User: The target is Rho GTPase-activating protein gacY from Dictyostelium discoideum.

Target sequence: APLEDVINRPDNPGEIPVLFEKGIAYLSRRGLQVEGLFRLSGANSQIKSLRQGFDQGEDVDLEDVEDVHTVAGLLKLYLRELPSPLFPFDLYSSFIEISKGEQTKPQKVESLKLLLSLLPPANKALSKHLFKFLGKVIENSSVNKMNSVNLSIVFAPNLLKDKEGNVMDAVADAQFVNQVVQLILDNINILF

Starting antibody Fv, with heavy (HC) and light (LC) chains each numbered sequentially: VH: QVQLVQSGAEVKKPGSSVKVSCKASGGTFSDYAMNWVRQAPGQGLEWIGQIIPIFGTANYNAKFQGRVTITVDKSTTTAYMELSSLRSEDTAVYFCARGPYYDFHSGYFDYWGQGTTVTVSS VL: DIQMTQSPSSLSASVGDRVTITCKASQDISSYVAWYQQKPGKAPKFLIYAASSLQSGVPDRFSGSGSGTDFTLTISSLQPEDFATYFCQQYDSYPYTFGQGTKLEIK

The two are predicted to dock like this:
Amino acid sequence: APLEDVINRPDNPGEIPVLFEKGIAYLSRRGLQVEGLFRLSGANSQIKSLRQGFDQGEDVDLEDVEDVHTVAGLLKLYLRELPSPLFPFDLYSSFIEISKGEQTKPQKVESLKLLLSLLPPANKALSKHLFKFLGKVIENSSVNKMNSVNLSIVFAPNLLKDKEGNVMDAVADAQFVNQVVQLILDNINILF
Amino acid sequence: QVQLVQSGAEVKKPGSSVKVSCKASGGTFSDYAMNWVRQAPGQGLEWIGQIIPIFGTANYNAKFQGRVTITVDKSTTTAYMELSSLRSEDTAVYFCARGPYYDFHSGYFDYWGQGTTVTVSS
Amino acid sequence: DIQMTQSPSSLSASVGDRVTITCKASQDISSYVAWYQQKPGKAPKFLIYAASSLQSGVPDRFSGSGSGTDFTLTISSLQPEDFATYFCQQYDSYPYTFGQGTKLEIK
């Protein structure tokens, strides 16, 4: 379902999907010190089952989940399956041009600030919660081994993609998609 | 067309190490996980571990943890698997096998190398 | 680790026969199963993913089914080139594991 529809459901009281609210809470308590968070895989069948529970409006209790990587995978799956990516299709080219451009990093950060301000309200809210949490993951990277480079690689394909879905263009753009997400991750306090 | 070409057969003594290479061509090297799977004579298949070249870090079957190192050289699109402290039960054909990574419909191996026979005998 | 148990371990069949090979997982793995064919001295050949999805180029006499713990590979009309060993593999969770194999021999 589209992000805006999810946040307007009666069983979703907050400004972000309840799946994300519960997932971030779980990972804040149990995941920050776990090696390979978001890089390592949880059980695909359990991730699918949890996703179906949230989709059906069930009161899913993540505290029963023993494998931290399953909850991390749940968050990634949600982002990947959004009908329109968190960073919407019509802004894809704008994000990519920032990473391709010859501007200095401070100039690129100012461009990102403007571009992020153009996100729809639901997307903006989810981005803020997600990236603030990823900032905490980065703060713990000496233990969990997940720095901004690693997180950008993991999250970039889940955050933005070309609407045309052209495999050749996606391969050609992959490094720039990773780079722009890394730039966001390196500047979370300024951008959010 | 995707191709995975492995290094040639090896004969090794117990206690030594072997390093098998797997060169990929005809596809995007860094977008896929490279897996290593072995098959002892007359036996089934055993997953050793994987590396995703873009991360440069590996994930190992616990059975091999401490004895195996999987690496990549992105410039030559080549993956390597090094197995140390060899014993006679490590005699097997070692395959590299490619598959999509971090996709919830992935974890299968769509292209395989031809295999590298490693014989451990005194 | 998730154990994958294939049955039978071997079987004999004639060209034209319908053959069924089963694979049982030690826990619910939804549909995260792949099937491979291996001929002597060769690498495995990828046939099926997601329990039932046929890889491009694989003859349609091959089919897969199952969900949860019980999975089958079916060859609807056996051909001479189908005599081989068949493996199932789970990719639900690490470590990835294979069944012991089923050797399909000519009768």
């Amino acid at each position: 379902a589209p992000l805006e529809d999810v946040i307007n459901r009666p069983d979703n009281p907050g400004e972000i999907p309840v799946l994300f609210e519960k997932g971030i809470a779980y990972l804040s308590r149990r995941g920050l010190q776990v090696e390979g968070l978001f890089r390592l895989s949880g059980a695909n069948s359990q991730i699918k089952s949890l996703r179906q529970g949230f989709d059906q409006g069930e009161d899913v209790d993540l505290e029963d989940v023993e494998d931290v990587h399953t909850v991390a995978g749940l968050l990634k799956l949600y982002l990947r399956e959004l009908p329109s990516p968190l960073f919407p299709f019509d802004l894809y080219s704008s994000f990519i041009e920032i990473s391709k451009g010859e501007q200095t990093k401070p100039q690129k950060v100012e461009s990102l600030k403007l571009l992020l301000s153009l996100l729809p309200p639901a997307n903006k809210a989810l981005s803020k919660h997600l990236f603030k949490f990823l900032g905490k993951v980065i703060e713990n990277s000496s233990v969990n081994k997940m720095n901004s480079v690693n997180l950008s690689i993991v999250f970039a394909p889940n955050l933005l993609k070309d609407k045309e879905g052209n495999v050749m263009d996606a391969v050609a753009d992959a490094q720039f998609v990773n780079q722009v997400v890394q730039l966001i991750l390196d500047n979370i306090n300024i951008l959010f | 067309q995707v191709q995975l070409v492995q290094s040639g057969a090896e004969v090794k003594k117990p206690g030594s190490s072997v390093k098998v290479s797997c060169k990929a061509s005809g596809g995007t090297f860094s977008d896929y996980a490279m897996n290593w799977v072995r098959q002892a004579p007359g036996q089934g298949l055993e997953w050793i571990g994987q590396i995703i070249p873009i991360f440069g870090t590996a994930n190992y079957n616990a059975k091999f943890q401490g004895r195996v190192t999987i690496t990549v050289d992105k410039s030559t699109t080549t993956a390597y698997m090094e197995l140390s402290s060899l014993r006679s039960e490590d005699t097997a054909v070692y395959f590299c096998a490619r598959g999509p990574y971090y996709d919830f419909h992935s974890g299968y191996f769509d292209y395989w190398g031809q295999g590298t026979t490693v014989t451990v005998s005194s | 680790d998730i154990q994958m148990t294939q049955s039978p371990s071997s079987l004999s069949a004639s060209v034209g026969d319908r053959v069924t090979i089963t694979c049982k997982a030690s826990q619910d793995i939804s549909s995260y199963v792949a099937w491979y064919q291996q001929k002597p001295g060769k690498a495995p050949k990828f046939l099926i993913y997601a329990a039932s999805s046929l890889q491009s180029g694989v003859p349609d006499r091959f089919s897969g089914s199952g969900s949860g713990t019980d999975f089958t590979l079916t060859i609807s009309s056996l051909q001479p080139e189908d005599f081989a060993t068949y493996f199932c593999q789970q990719y639900d969770s690490y470590p990835y594991t294979f069944g012991q194999g089923t050797k399909l021999e000519i009768k």

Reply: All structures and binding outcomes here are computed, not measured.

User: What is the predicted binding consequence of HC F55Y + Y102Q?

Reply: Negligible. HC Tyr55 keeps the phenylalanine's contacts with target Ile153 and Val154 but loses Arg39 and Asn150. HC Gln102 adds a backbone hydrogen bond to target Arg80, while HC Asp103 loses its salt bridge there. Gains and losses may cancel, and the starting design stays.

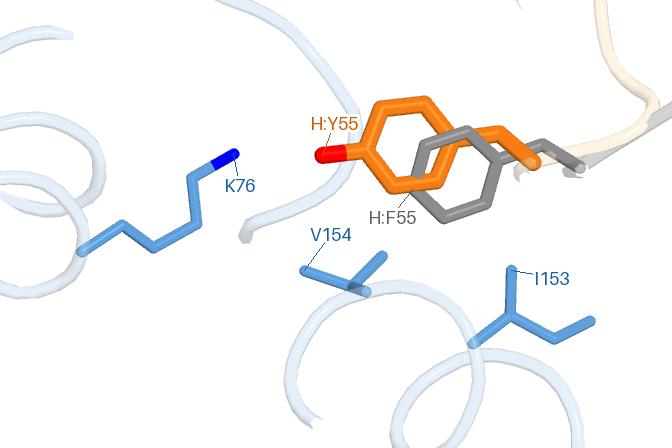
HC F55Y near target Lys76, Ile153 and Val154, with the old side chain overlaid in gray, the new in orange and target residues in blue. In every panel, a dashed line is a polar contact in that particular model; a bond that most other predictions lack is treated as absent in the text.

User: Does HC H105W + Y108P reduce affinity?

Reply: No, predicted affinity is about the same. In CDR-H3, HC Trp105 meets target Arg80, where histidine had no steady partner. HC position 108 has no lasting contact either way. Neither mutation is kept.

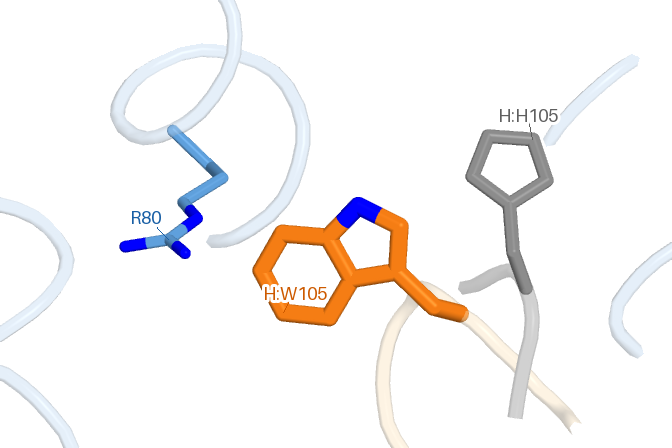
HC H105W beside target Arg80.

User: HC I52Y + H105W would impair recognition. True?

Reply: Probably true, by the prediction. HC Trp105 now lies against target Asn44, Lys48 and Leu77, while HC Tyr52 only grazes target Arg39, where isoleucine had no steady contact. These contacts don't explain a decline.

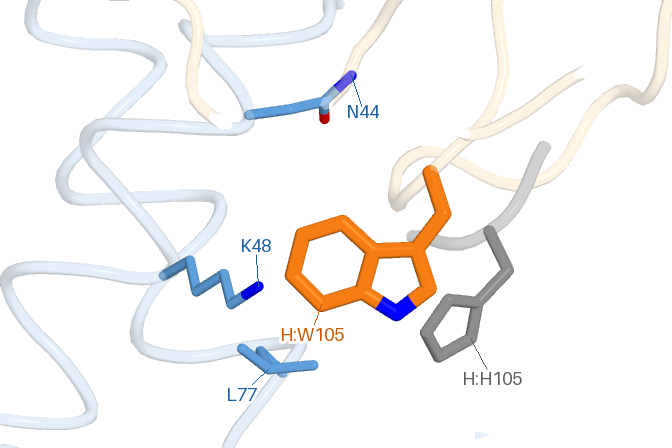
HC H105W with target Asn44, Lys48 and Leu77.

User: Give me a verdict on the expected effect of HC H105W + LC Y96W.

Reply: Neutral. HC Trp105 reaches target Lys48 and Leu77, and neither ring at LC position 96 engages the target. The added contact brings no evident benefit in this variant.

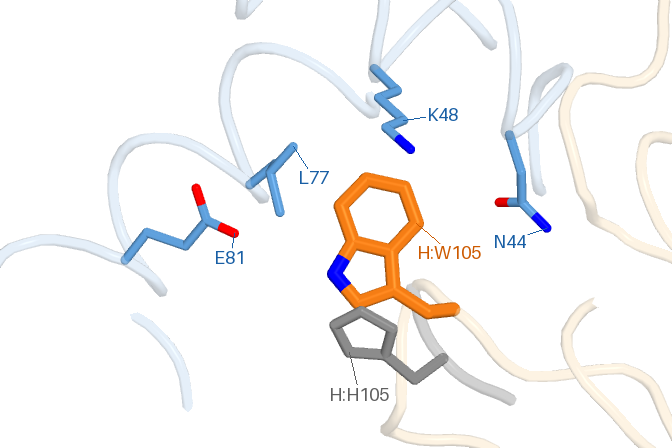
HC H105W among target Asn44, Lys48, Leu77 and Glu81.

User: Does HC H105W + Y108A + Y111I lower affinity?

Reply: Yes, modelled affinity falls. HC Trp105 rests on target Arg80 and Val167, HC Ala108 brushes target Met168, and HC position 111 still has no steady contact. The pose shifts, so the two tyrosines may have helped support the loop.

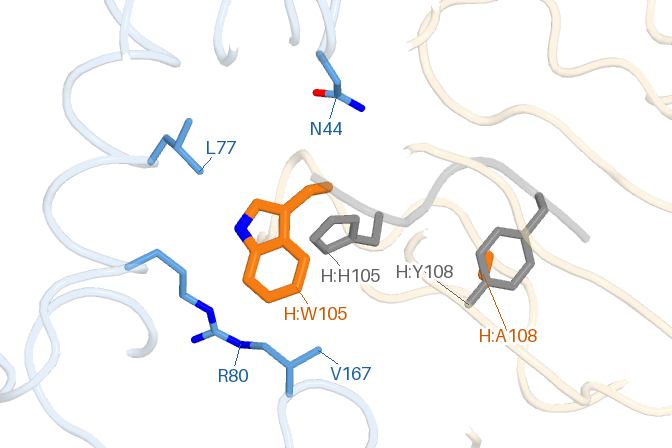
HC H105W + Y108A with target Asn44, Leu77, Arg80 and Val167.

User: HC H105W + S106T would impair recognition. Is that so?

Reply: No, recognition is predicted to improve, making this the best design so far. HC Trp105 settles against target Asn44, Ile47, Lys48 and Leu77, whose aliphatic portions suit a broad ring. HC Thr106 makes a backbone hydrogen bond to target Asn44, which serine only skimmed, and HC Tyr101 gains a bond to the backbone of target Arg39. Branched threonine may steady the loop and seat the tryptophan, though neither mutation is tested alone.

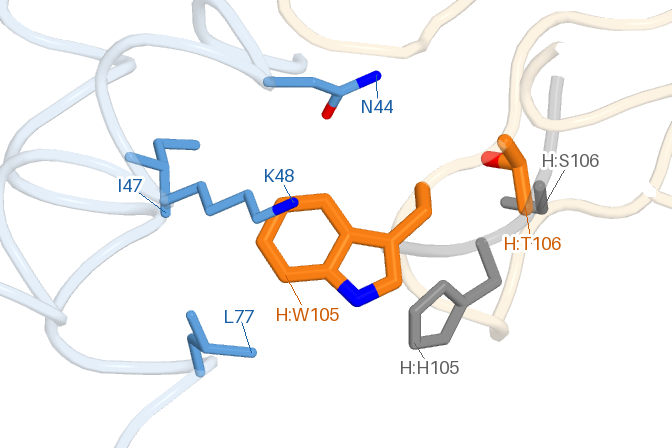
HC H105W + S106T with target Asn44, Ile47, Lys48 and Leu77.

User: On that design, describe the predicted effect of HC T28I + HC F104E + LC S93R.

Reply: Decline. HC Phe104 lay against target Lys76, Leu77 and Arg80; glutamate trades this for a salt bridge to Lys76 and a backbone hydrogen bond to Asn44. HC Ile28 gains target Val171 and LC Arg93 bonds to target Ser45, but the HC Tyr101 bond and HC Asp103 salt bridge disappear. Losing the ring plausibly outweighs the gains.

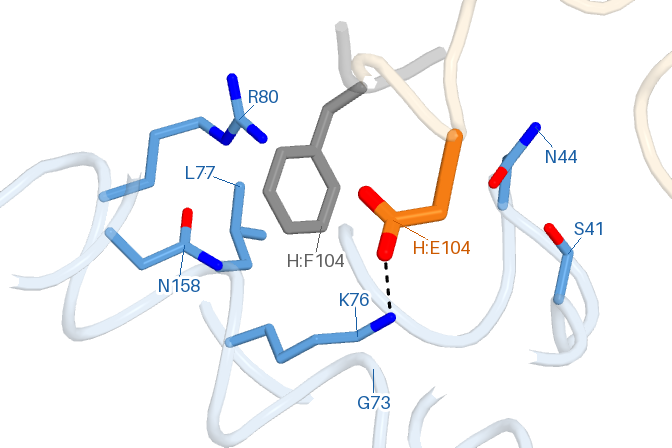
HC F104E amid target residues including Asn44, Lys76, Leu77 and Arg80.

User: Does HC T106S + LC Y94W reduce affinity?

Reply: Yes, predicted affinity drops sharply, and the antibody takes a different pose. HC Ser106 loses the bond to target Asn44 and just grazes Arg80. LC Trp94 touches target Ser41, as tyrosine did. A looser heavy loop, the bulkier ring or both could be responsible.

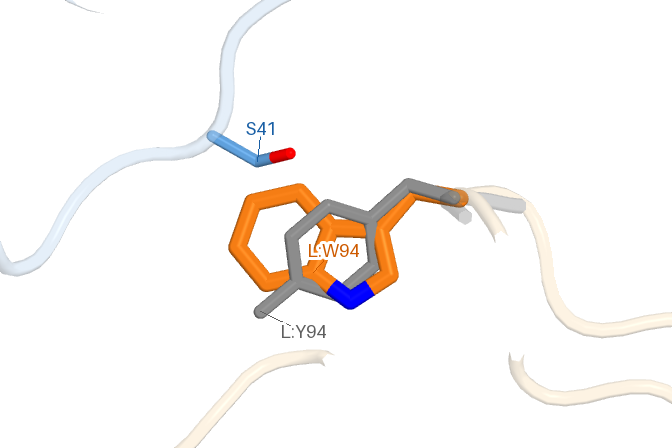
LC Y94W by target Ser41, with the old binder laid onto the new pose.

User: HC T57E + W105E would impair recognition. True?

Reply: Not true; computed recognition improves, and this becomes the best design so far. HC Glu57 stays against target Arg39 but loses threonine's hydrogen bond and sits near the like-charged Glu35. HC Glu105 swaps the ring's contacts for a backbone hydrogen bond to target Asn44, and HC Asp103 gains a salt bridge to target Lys76. Added negative charge may suit a site rich in lysine and arginine.

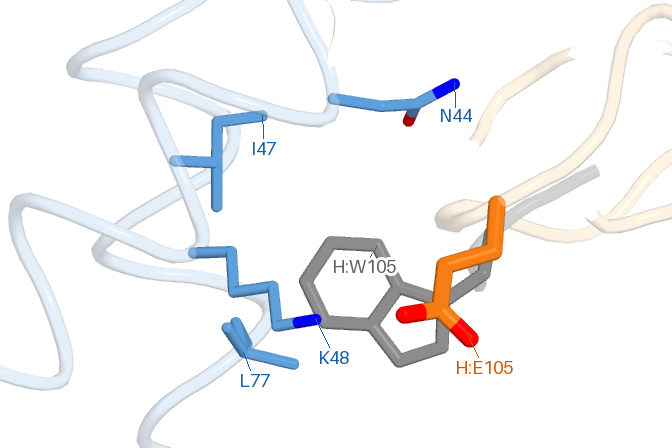
HC W105E with target Asn44, Ile47, Lys48 and Leu77.

User: A verdict on the modelled consequence of HC E57T + T106S?

Reply: Decline. HC Thr57 recovers its hydrogen bond to target Arg39, but HC positions 105 and 106 both lose their backbone bonds to target Asn44. The salt bridge from HC Asp103 to target Arg80 also goes. This fits a role for HC Thr106 in organizing the loop, though losing HC Glu57 may contribute.

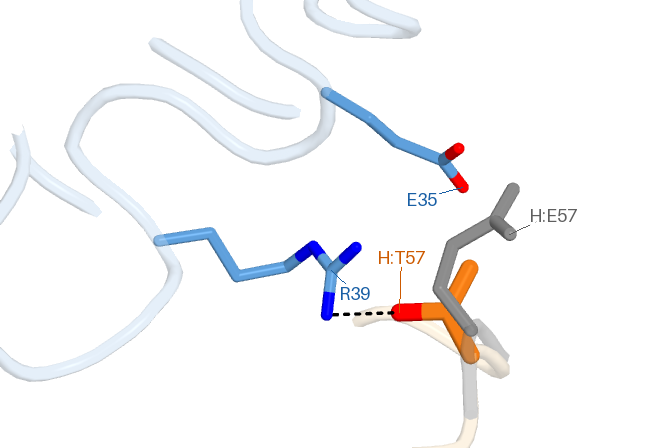
HC E57T near target Glu35 and Arg39.

User: Does HC E105W + LC S93R weaken binding?

Reply: No, it is predicted to strengthen it, and both mutations join the best design so far. HC Trp105 gives up glutamate's backbone bond and again covers target Asn44, Ile47, Lys48 and Leu77. LC Arg93 keeps serine's contact with target Ala43 and adds a hydrogen bond to Ser45, while HC Tyr102 reaches target Ile153. Together these apparently outweigh the loss of HC Asp103's salt bridges.

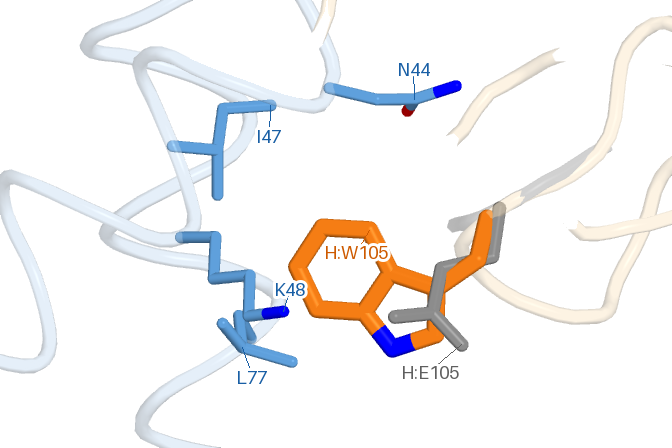
HC E105W with target Asn44, Ile47, Lys48 and Leu77.

User: HC E57T + HC W105L + LC R93S would impair recognition. True?

Reply: True, and severely, by the prediction. HC Leu105 retains only target Asn44 from the tryptophan's patch. HC Thr57 bonds to target Arg39 but forfeits a salt bridge that glutamate now makes with Lys145, and LC Ser93 loses the bond to target Ser45. Leucine may be too small, but the losses can't be separated.

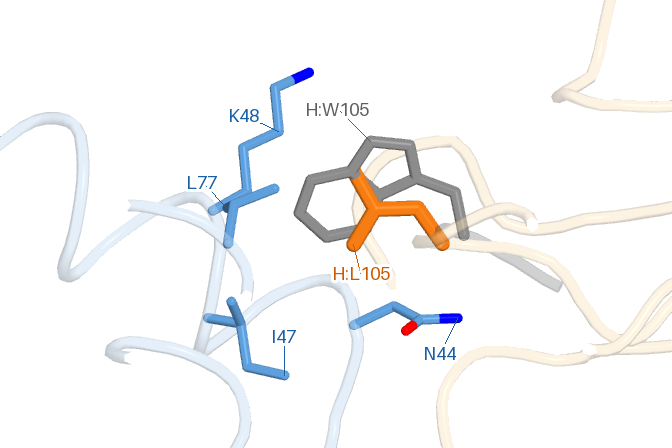
HC W105L with target Asn44, Ile47, Lys48 and Leu77.

User: Sum up HC T106S + LC R93S.

Reply: Decline, predicted to be large. HC Ser106 loses the backbone bond to target Asn44, and LC Ser93 keeps target Ala43 but loses Ser45. Both chains loosen their hold on the same short stretch, which may explain the size of the drop.

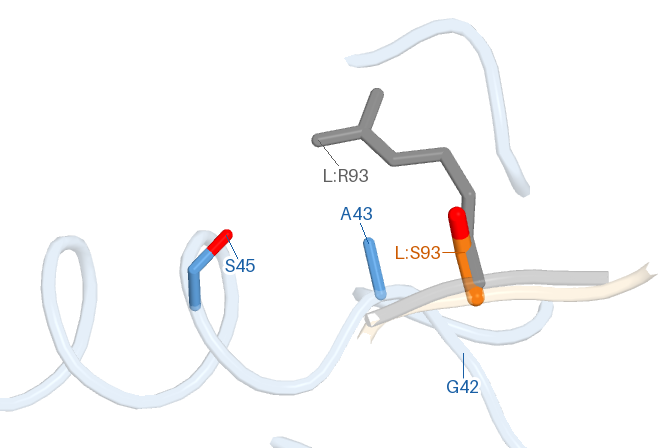
LC R93S beside target Gly42, Ala43 and Ser45.

User: Does HC Y102I reduce affinity?

Reply: No, expected affinity hardly moves, and tyrosine stays. Isoleucine loses the ring's contacts with target Ile153 and Pro157 but keeps the backbone hydrogen bond to Arg80, which also regains its salt bridge with HC Asp103. The ring may matter little, or the bridge may compensate.

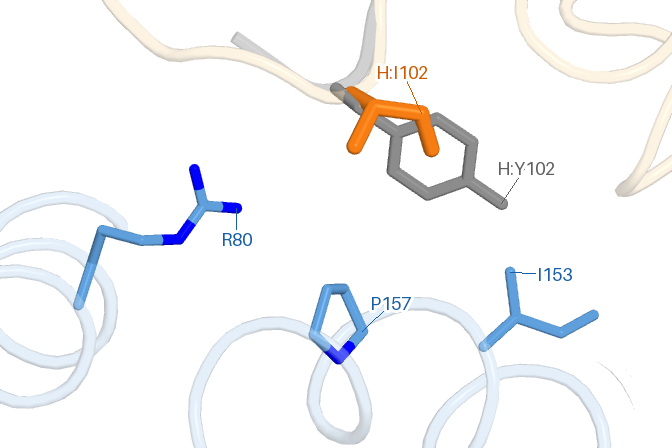
HC Y102I with target Arg80, Ile153 and Pro157.

User: LC Y94L would impair recognition. True?

Reply: True; modelled recognition is far poorer. In CDR-L3, LC Tyr94 leans on target Leu40 and Ser41, whereas leucine finds no steady partner. HC Tyr101 and Tyr102 also lose their hydrogen bonds to target Arg39 and Arg80, respectively. Despite some new contacts elsewhere, this mutation alone is costly, suggesting that the tyrosine helps position CDR-H3 too.

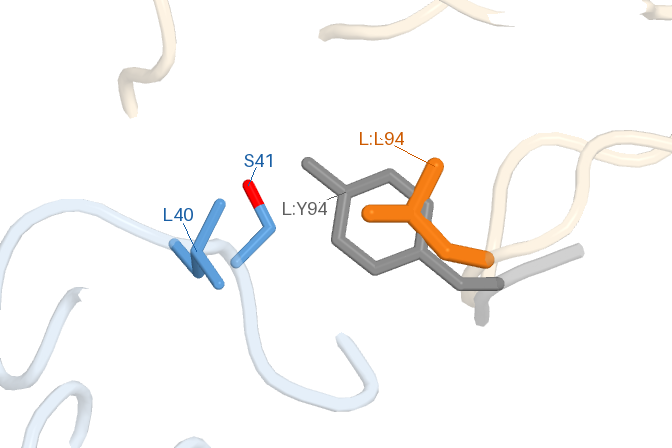
LC Y94L beside target Leu40 and Ser41.

User: Which design comes out best overall?

Reply: The one carrying HC T57E + HC H105W + HC S106T + LC S93R. It is predicted to bind far better than the start, with a confidently modelled interface.

Its sequence: VH: QVQLVQSGAEVKKPGSSVKVSCKASGGTFSDYAMNWVRQAPGQGLEWIGQIIPIFGEANYNAKFQGRVTITVDKSTTTAYMELSSLRSEDTAVYFCARGPYYDFWTGYFDYWGQGTTVTVSS VL: DIQMTQSPSSLSASVGDRVTITCKASQDISSYVAWYQQKPGKAPKFLIYAASSLQSGVPDRFSGSGSGTDFTLTISSLQPEDFATYFCQQYDRYPYTFGQGTKLEIK

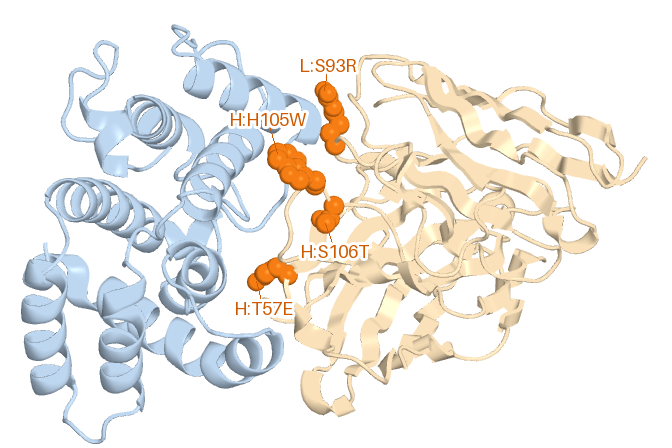
The final complex, with the target pale blue, the binder pale orange and side chains that differ from the start as orange spheres.

User: What does this target want from a binder?

Reply: The predictions favor hydrogen bonds to target Asn44 and Ser45 from both chains, through HC Thr106 and LC Tyr91, Asp92 and Arg93. Around these they favor aromatic rings: HC Phe104 against target Lys76, Leu77 and Arg80, HC Trp105 over target Ile47, Lys48 and Leu77, and, most clearly, LC Tyr94 on target Leu40 and Ser41. Tryptophan at HC 105 appears in improved variants only alongside HC Thr106, and glutamate can also serve there.

In CDR-H2, HC Phe55 covers target Ile153 and Val154, and glutamate at HC 57 seems useful near target Lys145. HC position 102 tolerates other side chains. The predictions argue against leucine at LC 94 and, from combined mutations only, against tryptophan there, glutamate at HC 104, leucine at HC 105 and a return to serine at HC 106.